# Fitting a nanobody to a flagellar protein from Alkalicoccus

How does a binder cover a greasy patch surrounded by charges of both signs? This site on an Alkalicoccus flagellar protein poses that problem: leucine, isoleucine and phenylalanine side chains lie on its helices among glutamates, arginines and a lysine.

Target: MAGFKGLYQTTKALHAHVQMPYPKEDDERDAYIERVTALLSERQEHLDAAGRPQSEAEEKIAREIIRLNQEIQPRLEGVQKEIQQNIQGLGRKRKTSQRYENPYTGPTVDGIFFDSKK

Starting nanobody: EVQLLESGGGLVQPGGSLRLSCAASGRTLSDFLLAWFRQAPGKERELVSEIYSSGSTNYADSVKGRFTISRDNSKNTLYLQMNSLKPEDTAVYYCNAYRIGGGKIPNYWGQGTLVTVSS

Modelled complex:
Amino acid sequence: MAGFKGLYQTTKALHAHVQMPYPKEDDERDAYIERVTALLSERQEHLDAAGRPQSEAEEKIAREIIRLNQEIQPRLEGVQKEIQQNIQGLGRKRKTSQRYENPYTGPTVDGIFFDSKK
Amino acid sequence: EVQLLESGGGLVQPGGSLRLSCAASGRTLSDFLLAWFRQAPGKERELVSEIYSSGSTNYADSVKGRFTISRDNSKNTLYLQMNSLKPEDTAVYYCNAYRIGGGKIPNYWGQGTLVTVSS
């Protein structure tokens, strides 16, 4: 019942965030990716807790979540491609800072971050 | 994995009827929330009708009274009966099945079946 509200709210937040263009500046890119990762993690907690919709009202919310998810997915795939391209460029000029890490290296989360499997 | 296959489209004159079918394979449709969408040339895909787990139905205003969604769980098939067809009903019609739960949001689409209503 209430489980769909949290999922809906975090889905809307993620949708709004990924509609913003992927930044070109390094500091802005790190903040952007950190926000995506945090939203995906919070959303997954709600999704793990959510059962099946059990009322017509919950089913209408579920339809809206599906609609938003379909708009989010290609934006996330675009973000992933930009990250891969930036890592290849940074590999030539990399500093030995521990702050340079690809946040998408977690194996099981890749499927969650990108609904389409490759 | 679920595969959805629509059939029943074709060319029909205004006022005619068609019945669309969507056969599912891989998993039973009883686990999914089911809908029909359509997309006319140059337009966005739009919800036509959906059937909830309760058996309740919802219809776009433009098709109310003319279209009827139903399902047959024993045949794993979703239907759309379309009566009193109008030229504005011309579109590719898509079957949609989705659910939320188990940590995932599976959402499947068929390839579509073309309905042309020509005066």

Numbering is sequential along each chain, rather than by an antibody scheme, and residues belong to the nanobody unless marked as the target's. Plausible as they may look, all structures and binding effects here are computed, not measured.

At the start, CDR1 pairs D31 with target R52, CDR2 lies against target E56, E59 and K60, and CDR3 places I100 and I105 on the hydrophobic patch. Each variant is built on the best design so far and compared with it.

## Variant 1

Predicted affinity after A35E + E50D + Y52R + Y98Q stands far below that of the starting design, and no reliable pose emerges. The mutations shorten the acid paired with target R63, add another nearby, and remove two tyrosines that cover target E56, E59, K60, A62, R63 and I66. Losing both rings may cost too much packing.

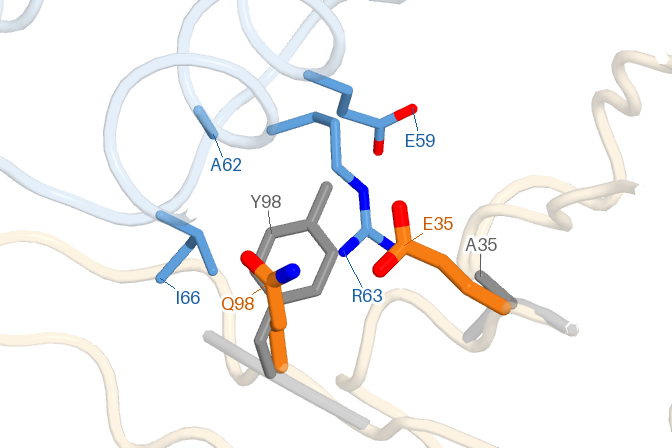
Y98Q and A35E laid onto the earlier pose near target E59, R63 and I66, with old side chains gray, new ones orange and target residues blue. These views use one predicted model apiece and draw its polar contacts as dashes; the discussion ignores those that don't recur across predictions.

## Variant 2

Taken together, A35S + Y52R + S53T + G103K appear to disfavor predicted binding. In CDR2, Y52 and S53 both touch target E59, while the backbone of G103 in CDR3 hydrogen-bonds to target Q44. Arginine might seem a good partner for the glutamate, but the variant finds no convincing placement, leaving the cause unresolved.

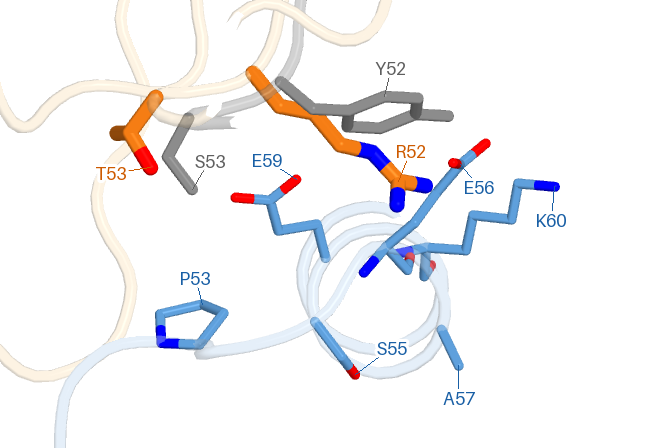
Y52R and S53T laid onto the earlier pose near target E56, E59 and K60.

## Variant 3

Modelled binding under L33K + A35D + G103T + I105F is severely impaired, and the pose is uncertain. Charges enter CDR1 beside target E59 and R63, a flexible glycine disappears, and a rigid ring replaces the isoleucine resting on target L47 and I66. Any of these could spoil the fit.

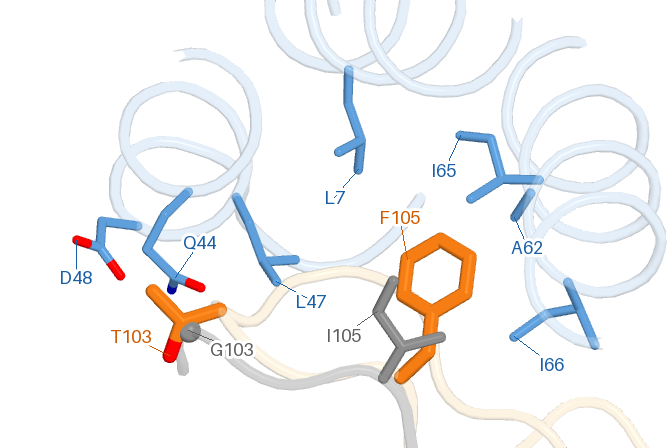
I105F and G103T laid onto the earlier pose near target Q44, L47 and I66.

## Variant 4

Predicted affinity after I105M + P106Y + N107D stands far above that of the starting design, and all three CDR3 mutations are carried forward. Where I105 touches target L47 and I66, the longer, flexible M105 reaches target R43, L47, I65 and N69. Unlike the loosely placed asparagine, D107 settles on target I66 and hydrogen-bonds to target Q70.

Y106 only grazes the target, but G102 and G103 gain backbone hydrogen bonds to target A50 and L47. The whole loop seems better seated.

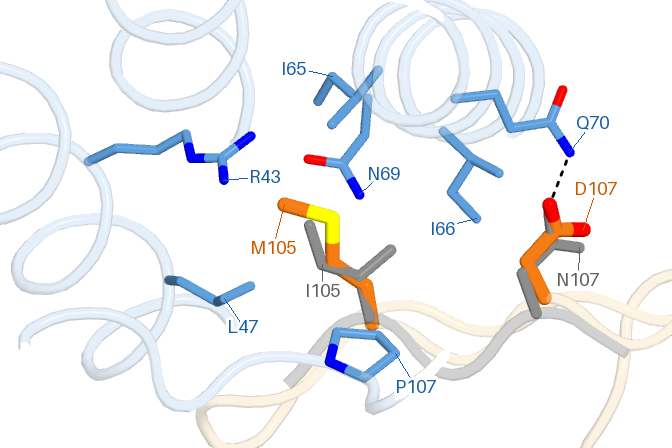
I105M and N107D with target R43, L47, I65, I66, N69 and Q70.

## Variant 5

As a set, E50W + S53K + S56N + Y98Q appear to weaken modelled binding. Gone are the E50 salt bridge to target R63, the S53 and Y98 hydrogen bonds to target E59, and the S56 bond to target E56. The nanobody docks differently, with W50 on target M20 and P21 and N56 on target E28, apparently a poorer arrangement.

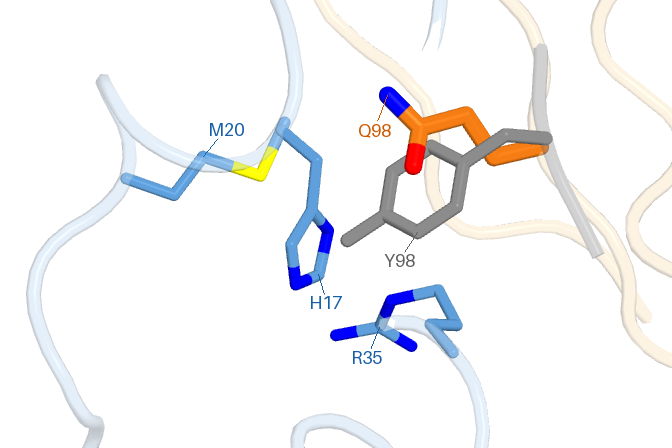
Y98Q near target H17, M20 and R35, with the old binder laid onto the new pose.

## Variant 6

Binding under D31W + L33Y + Y52E + K104L is predicted to be badly impaired, with no dependable pose. K104 has little contact to lose, and position 33 grows bulkier beside target E59. Likelier costs are removing the acid paired with target R52 and placing one near target E56 and E59.

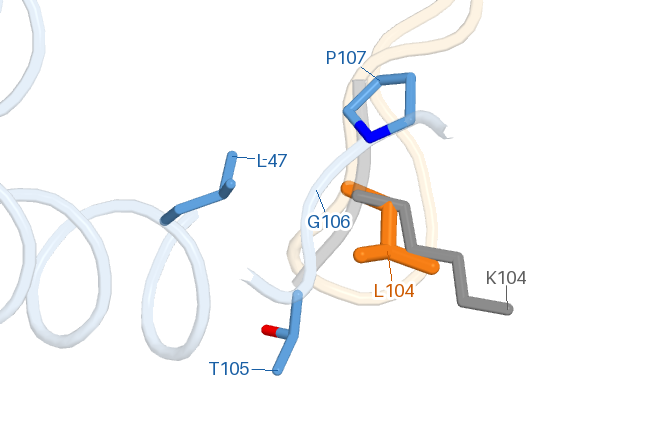
K104L laid onto the earlier pose near target L47 and P107.

## Variant 7

Computed affinity after L33P + S53A + G102A + K104W falls far below that of the best design so far. In a shifted pose, P33 nearly loses target E59, and A53 loses both hydrogen bonds to it, a plausible source of the drop. In CDR3, A102 keeps its backbone bond to target A50, while W104, like the lysine, merely brushes target L47.

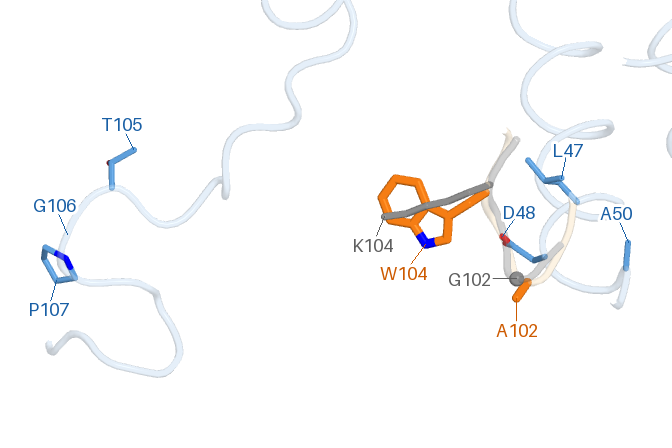
K104W and G102A near target L47 and A50.

## Variant 8

In combination, L34Y + S53D + Y106T appear to disfavor predicted binding. D53 gains a salt bridge to target R52 but gives up the serine's side-chain bond to target E59, and Y98 loses its hydrogen bond too. Position 34 stays out of contact, while T106 meets target P107. An acid may be uncomfortable so close to the glutamate.

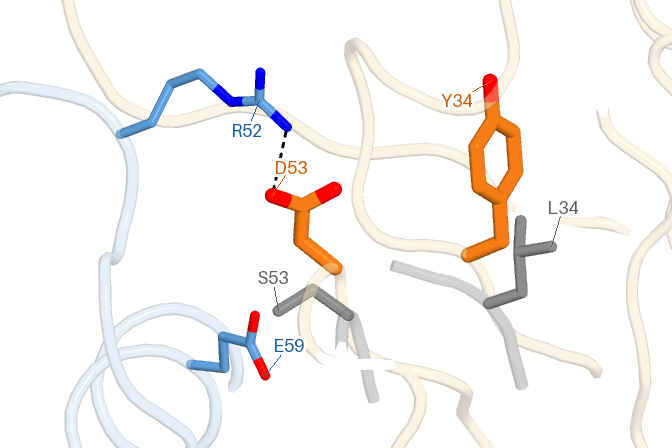
S53D and L34Y with target R52 and E59.

## Variant 9

Modelled binding under D31N + Y52L + S53D + S56R is impaired. D53 takes over the salt bridge to target R52, leaving N31 a backbone hydrogen bond. CDR2 otherwise loosens: L52 covers only target E59, D53 no longer bonds to that glutamate, and R56 loses the serine's link to target E56. New contacts from L33 and I100 apparently cannot compensate.

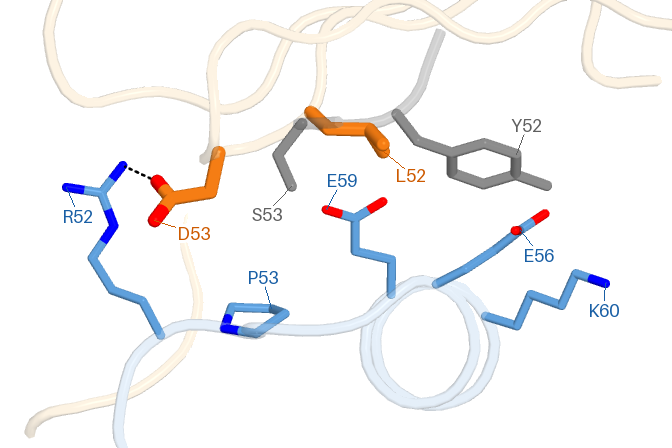
S53D and Y52L with target R52, E56, E59 and K60.

## Variant 10

Predicted affinity after S56G + Y98V + R99M + K104R stands above that of the best design so far, so these four mutations are kept. R99 holds a positive charge near target R52, whereas neutral M99 lies against that arginine, plausibly relieving repulsion. V98 retains the tyrosine's contacts with target R63 and I66, I100 reaches target L7, and R104 remains peripheral.

The gain comes despite lost hydrogen bonds from positions 56 and 98, and from G102 and G103 to target A50 and L47.

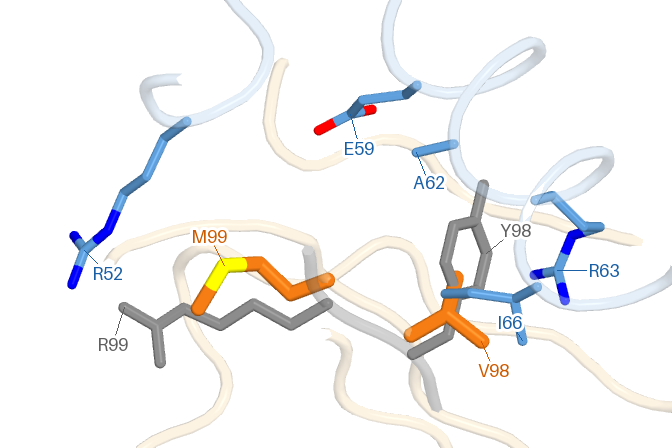
Y98V and R99M with target R52, R63 and I66.

## Variant 11

Together, G56F + G101N + Y106N + D107N appear to weaken predicted binding greatly. Replacing the glycines adds contact, F56 with target E56 and N101 with target R52. However, the pose shifts, N106 loses touch with the target, and N107 lacks the aspartate's hydrogen bond to target Q70. That loss may contribute, as may reduced loop flexibility.

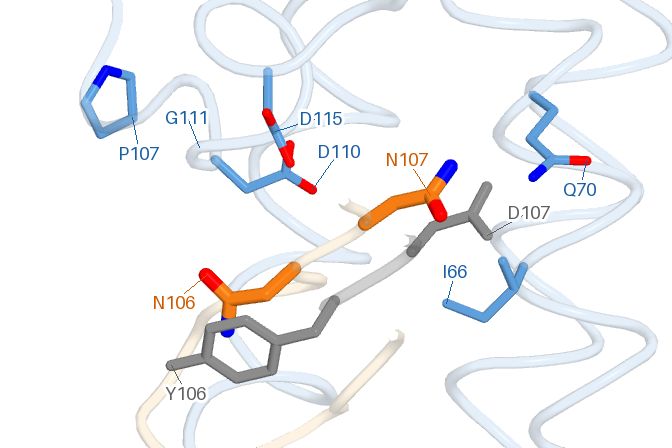
D107N and Y106N near target I66 and Q70.

## Variant 12

Binding under G101S + R104M + Y106E + D107L is expected to be impaired. L107 trades the side-chain bond to target Q70 for packing and backbone bonds along target F113 to S116. S101 meets target R52, while M104 and E106 make only glancing contact. As the pose moves, F37 leaves target R63 and M99 leaves target R52, which may outweigh the gains.

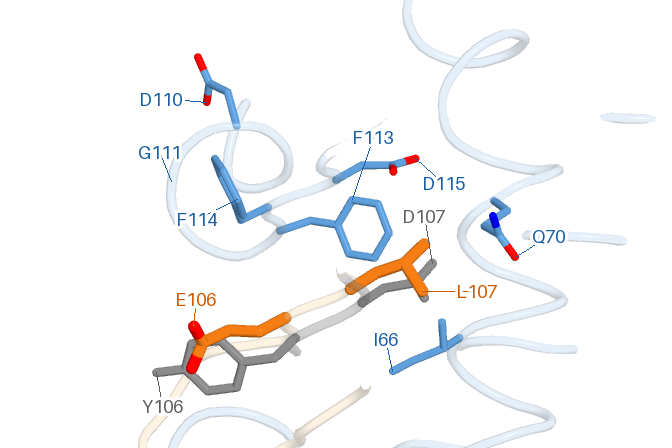
D107L and Y106E near target I66, Q70, F113 and F114.

## Variant 13

Modelled affinity after L34F + G56R + D107N + Y108W stands below that of the best design so far. R56 forms a salt bridge with target E56, W108 rests on target I112, and F34 remains marginal. But N107 again misses the bond to target Q70, and the shifted pose costs L33 and F37 their packing on target R63, perhaps the greater loss.

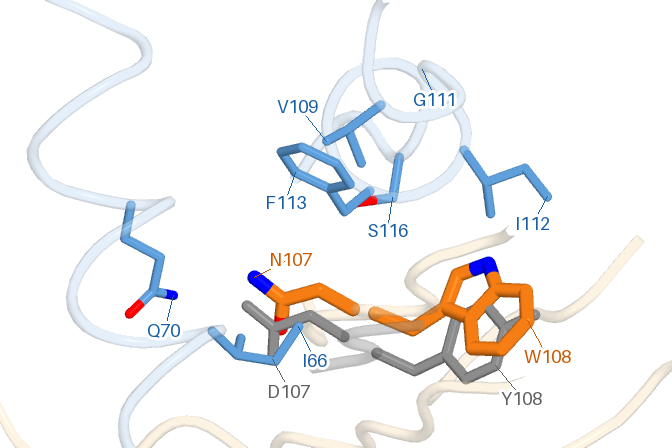
D107N and Y108W near target I66, Q70 and I112.

## Variant 14

Taken together, D31E + Y52S + G103L + R104N appear strongly unfavorable for predicted binding, and no credible pose results. E31 preserves the charge facing target R52, and R104 has little contact to surrender. The likelier suspects are losing the ring over target E56, E59 and K60, and adding bulk at the glycine beside target Q44.

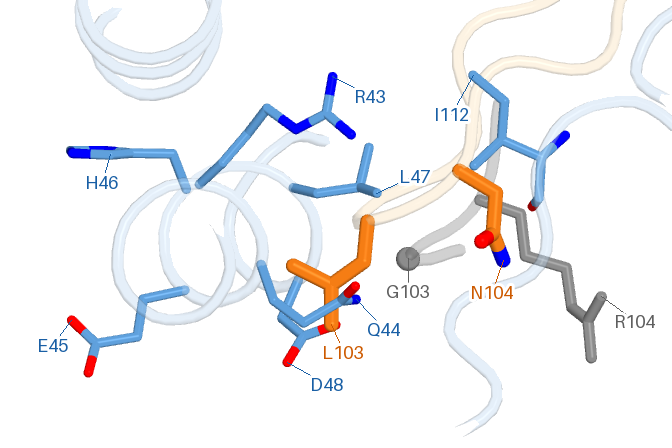
G103L and R104N laid onto the earlier pose near target Q44 and L47.

## Variant 15

Predicted binding under L33A + Y52F + S53T + N58D is improved, and this becomes the best design so far. F52 keeps the tyrosine's contacts with target E56, E59 and K60, suggesting that the hydroxyl is dispensable. T53 retains both hydrogen bonds to target E59 and adds packing, so it is unlikely to explain the decline in variant 2.

D58 turns an idle CDR2 position into a salt bridge with target K60. The pose adjusts, with the smaller A33 still on target E59 and E50 now lying against target R63.

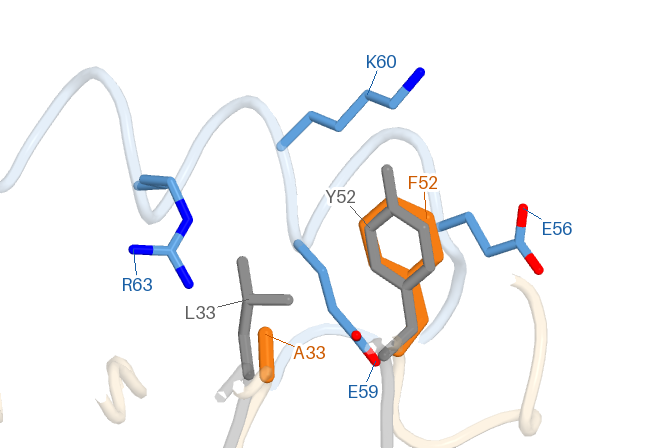
Y52F and L33A with target E56, E59, K60 and R63.

## Variant 16

Computed affinity after F52P + I100V + Y106W + D107E drops far below that of the best design so far, with no trustworthy pose. Besides enlarging peripheral Y106, the set removes the CDR2 aromatic, shortens the isoleucine nestled among target F4, L7, A62, I65 and I66, and lengthens the acid bonded to target Q70. Even conservative changes may matter at such close contacts.

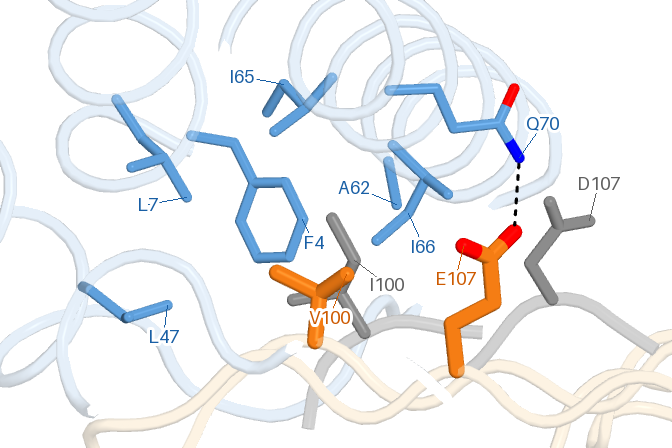
I100V and D107E near target F4, I65, I66 and Q70.

## Variant 17

As a group, V98D + M99L + M105W + D107V appear to disfavor modelled binding heavily. D98 forms a salt bridge with target R63, and W105 spreads onto target F4, L7 and A62. Yet the pose shifts, L99 leaves target R52, and V107 cannot bond to target Q70. I100 also loses target L7, suggesting that the tryptophan competes for its space.

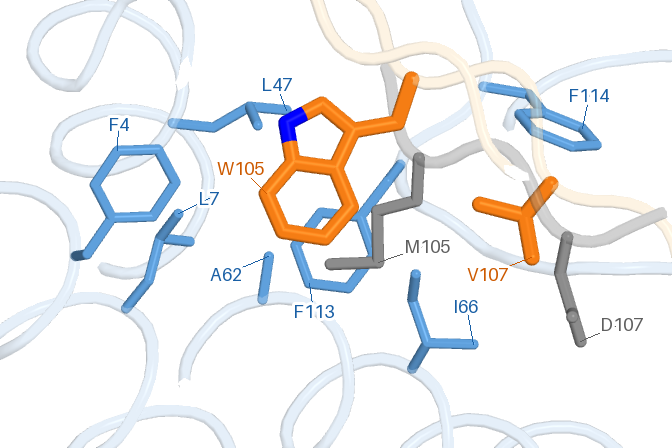
M105W and D107V near target F4, L7, L47 and I66.

## Variant 18

Binding under M99R + R104E + M105L is predicted to be severely impaired. R99 restores the like charge beside target R52, and E104 breaks the salt bridge that R104 by now makes with target D110. Branched L105 keeps only target I66 and N69, losing L47 and I65 among others. The G102 and G103 backbone bonds return in the shifted pose, but seemingly cannot repay these costs.

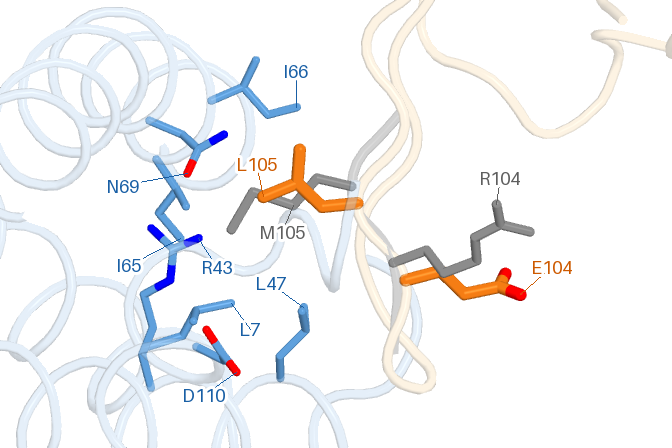
M105L and R104E near target L47, I66, N69 and D110.

## Variant 19

Predicted affinity after N96D + M99I + I100W stands far below that of the best design so far. D96 turns a hydrogen bond with target R63 into a salt bridge, but I99 loses target R52. W100, probably too large for the isoleucine's niche, leaves most of the hydrophobic patch for target R52 and P53. The pose shifts, and D31 loses its salt bridge.

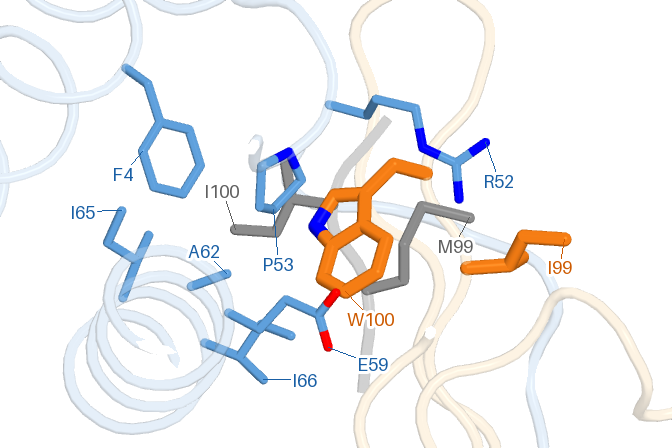
I100W and M99I near target F4, R52, P53 and A62.

## What this target wants from a binder

The best design overall is variant 15, which also carries the mutations of variants 4 and 10. It has a confidently modelled interface and is predicted to bind far better than the start.

Final nanobody: EVQLLESGGGLVQPGGSLRLSCAASGRTLSDFALAWFRQAPGKERELVSEIFTSGGTDYADSVKGRFTISRDNSKNTLYLQMNSLKPEDTAVYYCNAVMIGGGRMYDYWGQGTLVTVSS

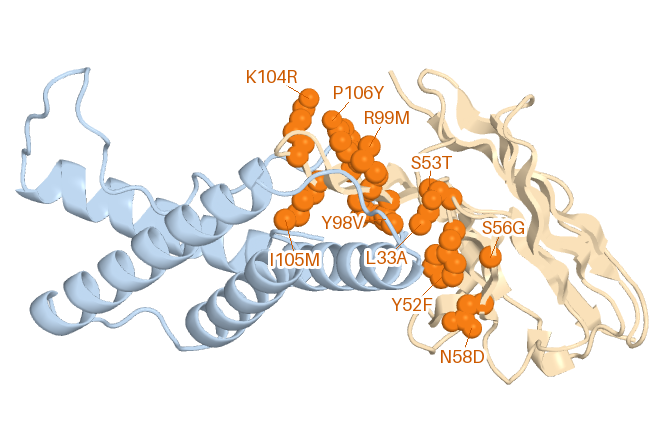
The final complex, with the target pale blue, the nanobody pale orange and side chains that differ from the start as orange spheres.

Because mutations come in groups, single-position preferences are inferences. On the hydrophobic patch, the predictions favor fitted aliphatic side chains: I100 among target F4, L7, A62 and I65, flexible M105 across target L47, I65 and I66, and V98 against target R63 and I66. In CDR2, they favor an aromatic at 52 and a small hydroxyl-bearing residue at 53 for target E59.

Around the edge, they favor D31 and neutral M99 at target R52, E50 and N96 at target R63, D58 at target K60, R104 at target D110, and D107 at target Q70.

They disfavor tryptophan at 100 or 105, a positive charge at 99, and replacing G103 or D107. Added salt bridges or wider contact repeatedly accompany weaker predicted binding when established contacts are lost in exchange.